User: My target is ribonuclease P protein component 4 from Sulfolobaceae, and my binder is a nanobody. How does the starting design sit on it?

Target: MRRKNQIKKRIIELIELAYNTAKSGNLELAREYVKLAEMYSRKGKVEIPLKYKRMFCRKCYTPLIIGVTERRRMRSKILIRTCLICNWQRRYVLSGNKRSDKENES

Starting nanobody: DVQLVESGGGLVQPGGSLRLSCAASGFTSGISIMGWFRQAPGKEREFIGSIRVGGGTIFYAVSEKGRFTISRDNSKNTLYLQMNSLRPEDTAVYYCAAIVYSGGKYTLYWGQGTLVTVSS

Here is the predicted structure of the unmutated complex.
């Protein structure tokens, strides 16, 4: 239990560091921090929390900064996010109880 | 390797207009995206709009209401922001940003900002 909690904390810290590093301009170092967070997640078998999974491109690991590294578009009830570095897209259906945080604040 | 310099800020009355410029210099051939952001006192930096260099596709923030227009001079590395019907809540430091690809790497550059004050 304590080991998994420490791994999760480190994953979150790395992704927050990656986002701030990207905002400061160093996208390559930011991507390395995300890759390291992914490695800790896989080796430790600890899921990256959904809030943090959505902070970076899952294909190229670039932190997603609206207007700079990602484009957001609304199409009916669908949010479409496009990574502007590698053009990978992710779609979010907003109908129903989408985004109901079952325990995001616990 | 890339320097961004914003200009055109100043004091303007509500309802007025301003055109901001962002001149890019240095290694400008690697610029892939340029954009405008703003930061009001005590608030986080907020996306306004951006343009993909080469294809010319323009993106605006979802909250943008059509008062601002982004354009880029094809013969220059200069990004513009035309701001119309200015309101006091538009008071902020306006920043230019550019994503540059060089040597297999992407780098984000920021300008130093230009202050826009909307007040009677």
């Amino acid at each position: 239990m304590r080991r998994k909690n420490q791994i999760k904390k480190r994953i979150i810290e790395l992704i927050e560091l990656a986002y701030n590093t990207a905002k400061s301009g160093n996208l390559e170092l930011a991507r390395e921090y995300v890759k390291l967070a992914e490695m800790y997640s896989r080796k430790g078998k600890v899921e990256i929390p959904l809030k943090y999974k959505r902070m970076f491109c899952r294909k190229c690991y670039t932190p997603l900064i609206i207007g700079v590294t990602e484009r957001r578009r609304m199409r009916s009830k669908i949010l479409i996010r496009t990574c502007l570095i590698c053009n990978w897209q992710r779609r979010y259906v907003l109908s129903g109880n989408k985004r109901s945080d079952k325990e995001n604040e616990s | 390797d890339v320097q961004l310099v914003e200009s055109g800020g100043g004091l303007v009355q509500p309802g007025g207009s301003l055109r901001l410029s962002c001149a890019a210099s240095g290694f400008t051939s690697g610029i892939s995206i340029m954009g405008w952001f703003r930061q009001a006192p005590g608030k986080e930096r907020e996306f306004i709009g951006s343009i993909r260099v080469g294809g010319g596709t323009i993106f605006y923030a979802v909250s943008e209401k059509g008062r601002f227009t982004i354009s880029r001079d094809n013969s220059k590395n200069t990004l513009y922001l035309q701001m119309n019907s200015l309101r006091p809540e538009d008071t902020a430091v306006y920043y230019c940003a550019a994503i540059v690809y060089s040597g297999g790497k992407y780098t984000l550059y920021w300008g130093q900002g230009t202050l826009v004050t909307v007040s009677s």

Advisor: The interfaces are computer models, and every effect on binding is calculated from them, not measured. Numbering runs sequentially along each chain.

The nanobody's framework residues Phe37 and Phe47 cover the target loop from Ile66 to Val68. In CDR2, Ser50 hydrogen-bonds to the backbone of target Gly67, and Phe59 rests on target Arg71. Ile33 in CDR1 meets target Leu84.

In CDR3, Ile99 touches target Val68, Lys105 meets target Glu28, and Tyr106 lies against target Leu27 and Ile85. Binder Leu108 and framework Trp110 hydrogen-bond to the target backbone at Gly25 and Lys23, respectively. Each step is compared with the parent sequence, the best design so far.

User: What happens with Lys105 to Trp and Tyr106 to Asn?

Advisor: Predicted affinity is much lower, and neither is kept. The variant cannot be placed reliably, so its contacts are unknown. CDR3 gives up a positive charge beside target Glu28 and a ring against target Leu27 and Ile85; either loss could matter.

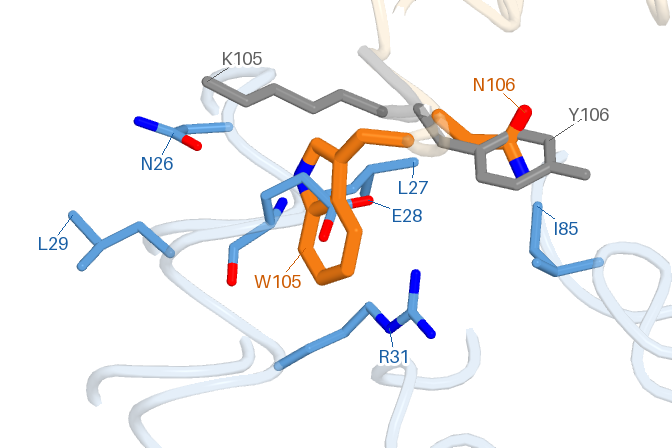
Lys105 to Trp and Tyr106 to Asn overlaid on the parent pose, with old side chains gray, new ones orange, and target residues including Leu27, Glu28 and Ile85 blue. The close-ups each come from a single predicted structure, whose polar contacts are dashed; the description keeps to bonds found in a majority of the models.

User: What about Gly30 to Ser, Arg52 to Lys and Thr57 to Ser?

Advisor: The trio has lower predicted affinity and is dropped. In the parent sequence, only Arg52 reaches the target, grazing its Leu84 and Asn87. With no dependable model of the variant, the contacts don't explain the decline.

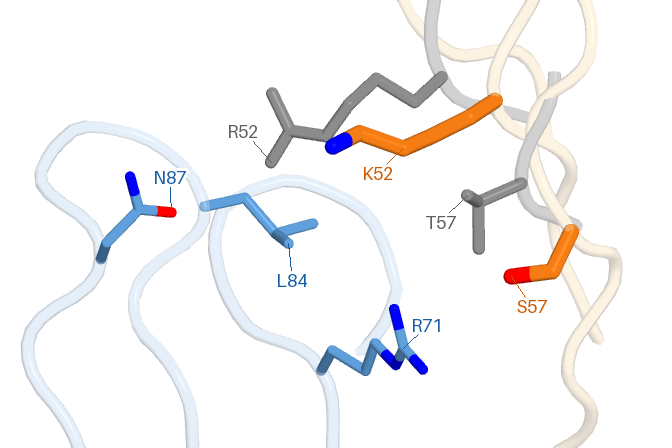
Arg52 to Lys and Thr57 to Ser, with target Arg71, Leu84 and Asn87.

User: And Ser50 to Pro, Arg52 to Asn and Gly104 to Arg?

Advisor: Predicted affinity is far lower, so the parent sequence stays. The binding arrangement is uncertain. Proline cannot donate the hydrogen bond that Ser50 offers target Gly67, a plausible cause, though the other substitutions may contribute.

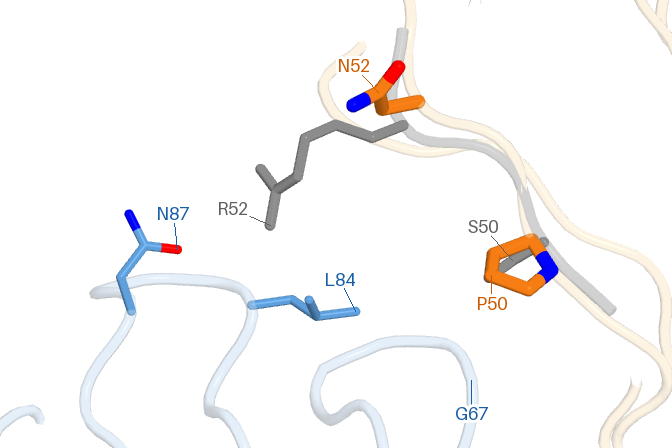
Ser50 to Pro and Arg52 to Asn overlaid on the parent pose, with target Gly67, Leu84 and Asn87.

User: How do Arg52 to Lys, Ile58 to Thr and Ile99 to Leu fare?

Advisor: Predicted affinity is much higher, and all three enter the parent sequence. In CDR2, Lys52 loses arginine's faint contacts, while Thr58 hydrogen-bonds to the target's terminal Ser106, which isoleucine's side chain cannot do. Leu99 keeps the hydrophobic contact with target Val68 using a different shape. This step alone cannot apportion the gain.

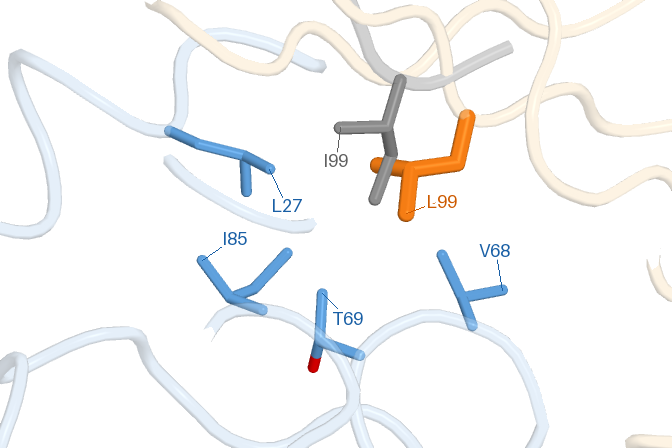
Ile99 to Leu, with target Leu27, Val68, Thr69 and Ile85.

User: What does Thr57 to Ser do by itself?

Advisor: It gives higher predicted affinity and is carried forward. Thr57 has no consistent partner, whereas Ser57 hydrogen-bonds to target Arg71, including a bond involving backbone. Losing the methyl group may let CDR2 settle closer. The same substitution appears in an earlier losing trio, so a group's result need not describe each member.

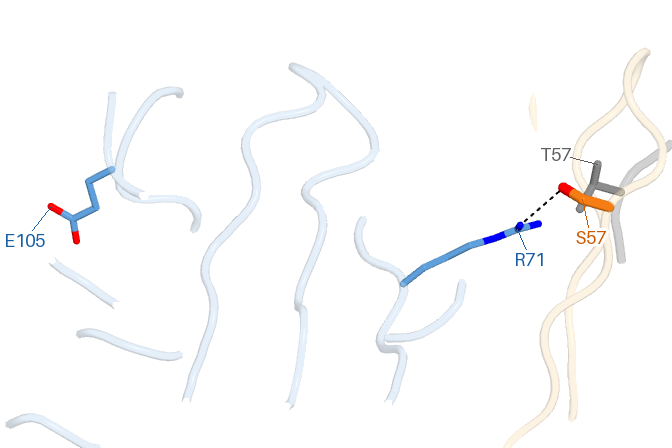
Thr57 to Ser, with target Arg71 and Glu105.

User: And Ile33 to Trp?

Advisor: Predicted affinity is much lower, so Ile33 stays. Isoleucine fits against target Leu84, while the variant has no well-defined placement. The large indole ring probably crowds this spot under CDR1.

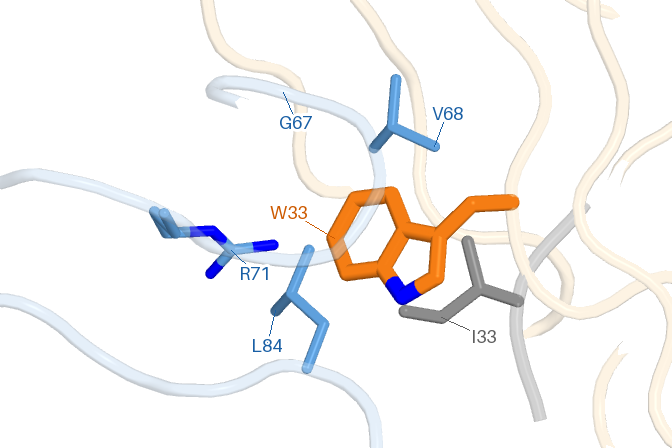
Ile33 to Trp, with target Gly67, Val68, Arg71 and Leu84.

User: What comes of Ile33 to Val, Lys105 to Tyr and Leu108 to Gly?

Advisor: Far lower predicted affinity rules out this set. Its contacts are unresolved. In the parent sequence, Leu108 nestles against target Gly25 and Val68 and pairs its backbone with that of Gly25. Glycine removes the side chain and may loosen that backbone, but the contacts with target Leu84 and Glu28 could also suffer.

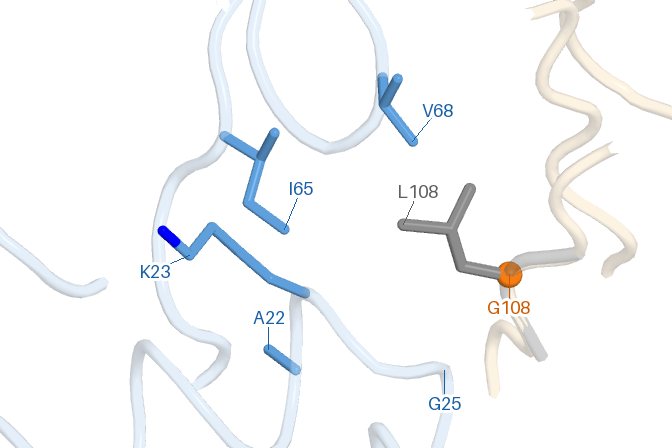
Leu108 to Gly overlaid on the parent pose, with target Lys23, Gly25 and Val68.

User: How about Ser57 to Ala, Phe59 to Val and Leu108 to Asp?

Advisor: Predicted affinity is much lower, and none is retained. No trustworthy pose emerges, but each has a possible cost. Alanine lacks the hydroxyl beside target Arg71, valine cannot match phenylalanine's reach across target Ile66, Gly67 and Arg71, and aspartate brings charge toward hydrophobic target Val68.

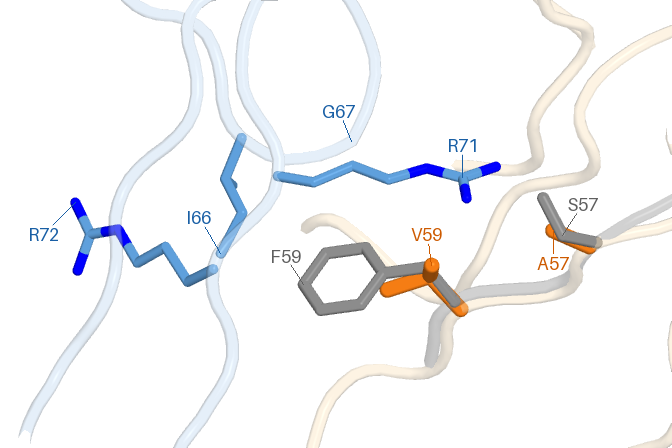
Phe59 to Val and Ser57 to Ala overlaid on the parent pose, with target Ile66, Gly67, Arg71 and Arg72.

User: What about the reversal, Thr58 to Ile?

Advisor: Predicted affinity is about the same, and Thr58 stays. By now threonine only brushes target Arg71, and isoleucine has no regular partner. The earlier bond to target Ser106 therefore seems dispensable in this parent sequence.

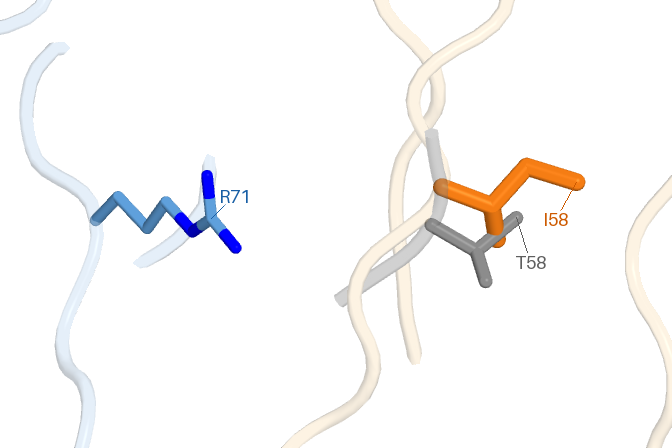
Thr58 to Ile, with target Arg71.

User: And Ser50 to Asn?

Advisor: Asparagine gives lower predicted affinity, so serine remains. The hydrogen bond to the backbone of target Gly67 survives, but the nanobody shifts: its Phe37 gains contact with that glycine while its Phe59 loses it. The longer side chain may keep the bond at the expense of the surrounding fit.

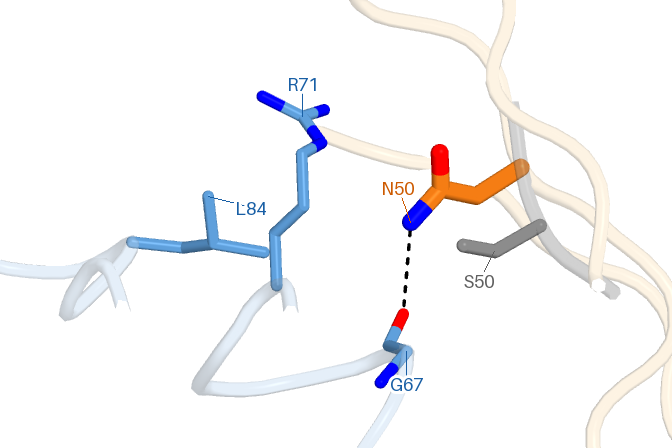
Ser50 to Asn, with target Gly67, Arg71 and Leu84.

User: What do Lys52 to Ile and Leu108 to Tyr give?

Advisor: Predicted affinity is far lower, leaving the parent sequence unchanged. Lys52 now lies against target Arg71, so isoleucine would remove a pairing of positive charges. Any relief may be outweighed by lost packing or by tyrosine's bulk near target Gly25 and Val68. The variant's placement is too uncertain to tell.

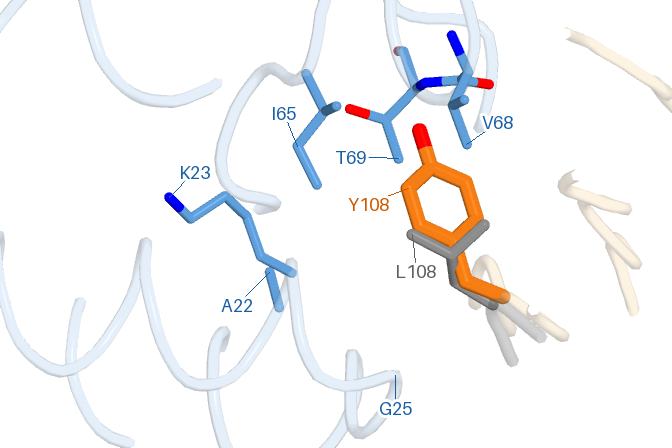
Leu108 to Tyr overlaid on the parent pose, with target Lys23, Gly25, Ile65 and Val68.

User: How about Ile51 to Tyr, Lys52 to Tyr and Leu99 to Glu?

Advisor: This set has much lower predicted affinity and is discarded. There is no reliable complex to inspect. Glutamate would put a charge where leucine meets target Val68, and two new rings might distort CDR2, even though Ile51 makes no lasting target contact.

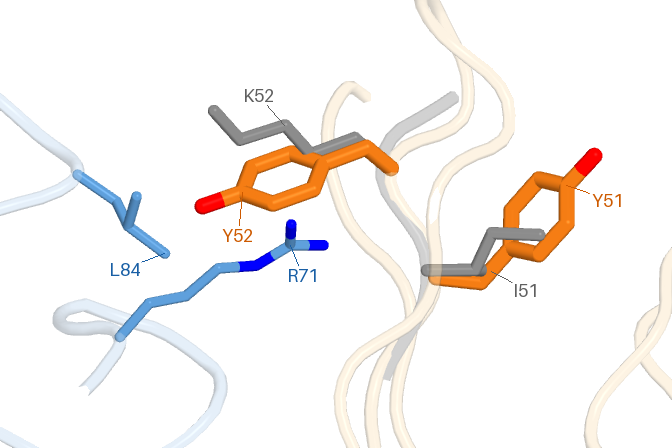
Lys52 to Tyr and Ile51 to Tyr overlaid on the parent pose, with target Arg71 and Leu84.

User: What happens with Ile33 to Val and Thr107 to Asn?

Advisor: Predicted affinity is higher, and both join the parent sequence. Val33 trades isoleucine's packing on target Leu84 for light contact with target Gly67, Val68 and Leu84. In CDR3, Asn107 skims target Gly25 and Leu27, as threonine does, and adds target Asn26. Binder Leu99 loses its contact with target Val68. These subtle changes don't clearly explain the gain or single out either substitution.

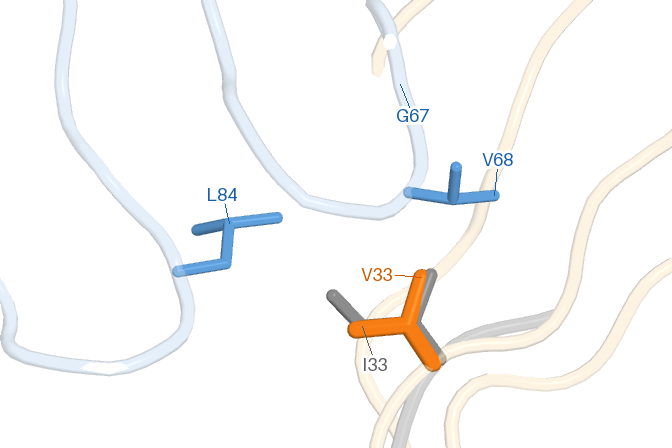
Ile33 to Val, with target Gly67, Val68 and Leu84.

User: And Ser50 to His with Tyr106 to Phe?

Advisor: Together they give much lower predicted affinity, and neither is adopted. The pose is undetermined. Histidine may be too large for serine's place against target Gly67. Phenylalanine keeps a ring that could meet target Ile85, but a cost from losing tyrosine's hydroxyl cannot be excluded.

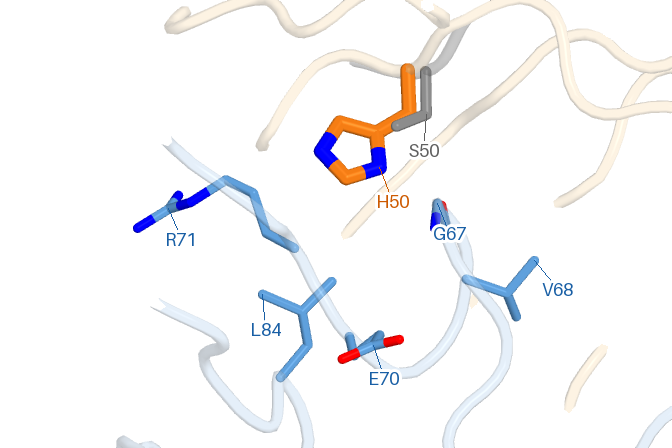
Ser50 to His, with target Gly67, Val68, Glu70 and Arg71.

User: What about Leu99 to Ile, Tyr101 to Ser and Lys105 to Arg?

Advisor: Predicted affinity is essentially unchanged, so the parent sequence stands. Leu99 touches target Ile85, whereas Ile99 touches target Val68. Neither residue at binder position 101 engages the target consistently, and Arg105 preserves the contact with target Glu28. Binder Lys52 also loses its close charge pairing with target Arg71. Conserving hydrophobicity and charge may be why CDR3 tolerates this set.

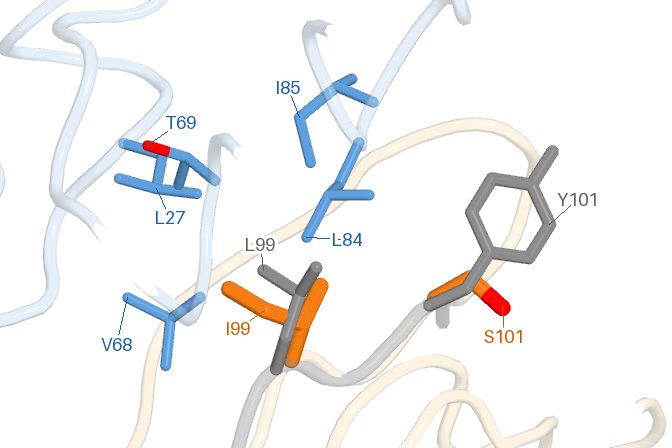
Leu99 to Ile and Tyr101 to Ser, with target Leu27, Val68, Leu84 and Ile85.

User: How does Tyr106 to Lys fare?

Advisor: Predicted affinity is far lower, and Tyr106 is retained. Tyrosine rests on target Ile85; with lysine, the models offer no convincing pose. A flexible, charged chain probably makes a poor substitute for a broad ring on this hydrophobic patch.

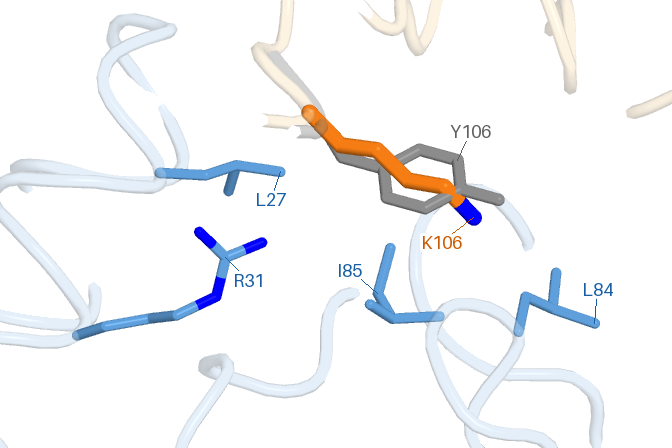
Tyr106 to Lys, with target Leu27, Arg31, Leu84 and Ile85.

User: And Ser50 to Gln, Phe59 to Gln and Asn107 to Trp?

Advisor: Much lower predicted affinity keeps all three out. The new contacts cannot be established. Gln50 may crowd target Gly67, Gln59 lacks the ring spanning target Ile66, Gly67, Arg71 and Arg72, and Trp107 adds bulk where asparagine makes only glancing contact.

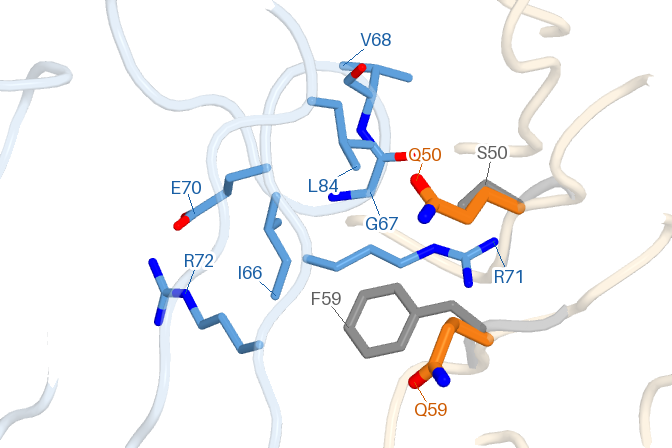
Phe59 to Gln and Ser50 to Gln overlaid on the parent pose, with target Ile66, Gly67, Arg71 and Arg72.

User: Which design comes out best overall?

Advisor: The one carrying Ile33 to Val, Arg52 to Lys, Thr57 to Ser, Ile58 to Thr, Ile99 to Leu and Thr107 to Asn. Its predicted affinity is much higher than the starting design's, and its interface is modelled with confidence.

Final nanobody: DVQLVESGGGLVQPGGSLRLSCAASGFTSGISVMGWFRQAPGKEREFIGSIKVGGGSTFYAVSEKGRFTISRDNSKNTLYLQMNSLRPEDTAVYYCAALVYSGGKYNLYWGQGTLVTVSS

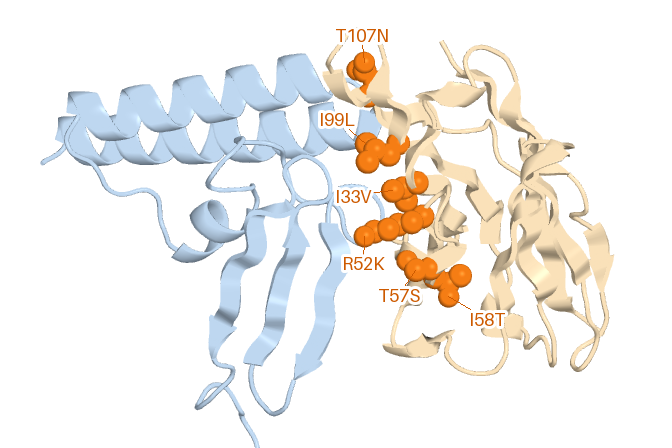
The whole final complex, with the target pale blue, the binder pale orange, and side chains that differ from the start as orange spheres.

User: What does this target want from a binder?

Advisor: The predictions favor aromatic cover for the target loop from Ile66 to Val68, supplied by binder Phe37, Phe47 and Phe59. They also favor small hydrogen-bonding side chains in CDR2: Ser50 for target Gly67 and Ser57 for target Arg71, each supported by a single substitution.

In CDR3, they favor Tyr106 against target Ile85, leucine or isoleucine at position 99, and lysine or arginine at 105 beside target Glu28. Binder Leu108 and Trp110 hold the target backbone at Gly25 and Lys23. The preferences at binder positions 59, 99, 105 and 108 rest on grouped substitutions, and those at 37, 47 and 110 on modelled contacts alone. Position 58 accepts threonine or isoleucine.

In the binder, the predictions argue most directly against tryptophan at 33, lysine at 106 and enlarging Ser50. More tentatively, they discourage acidic residues at 99 or 108, a large change in size at 108, and losing the ring at 59.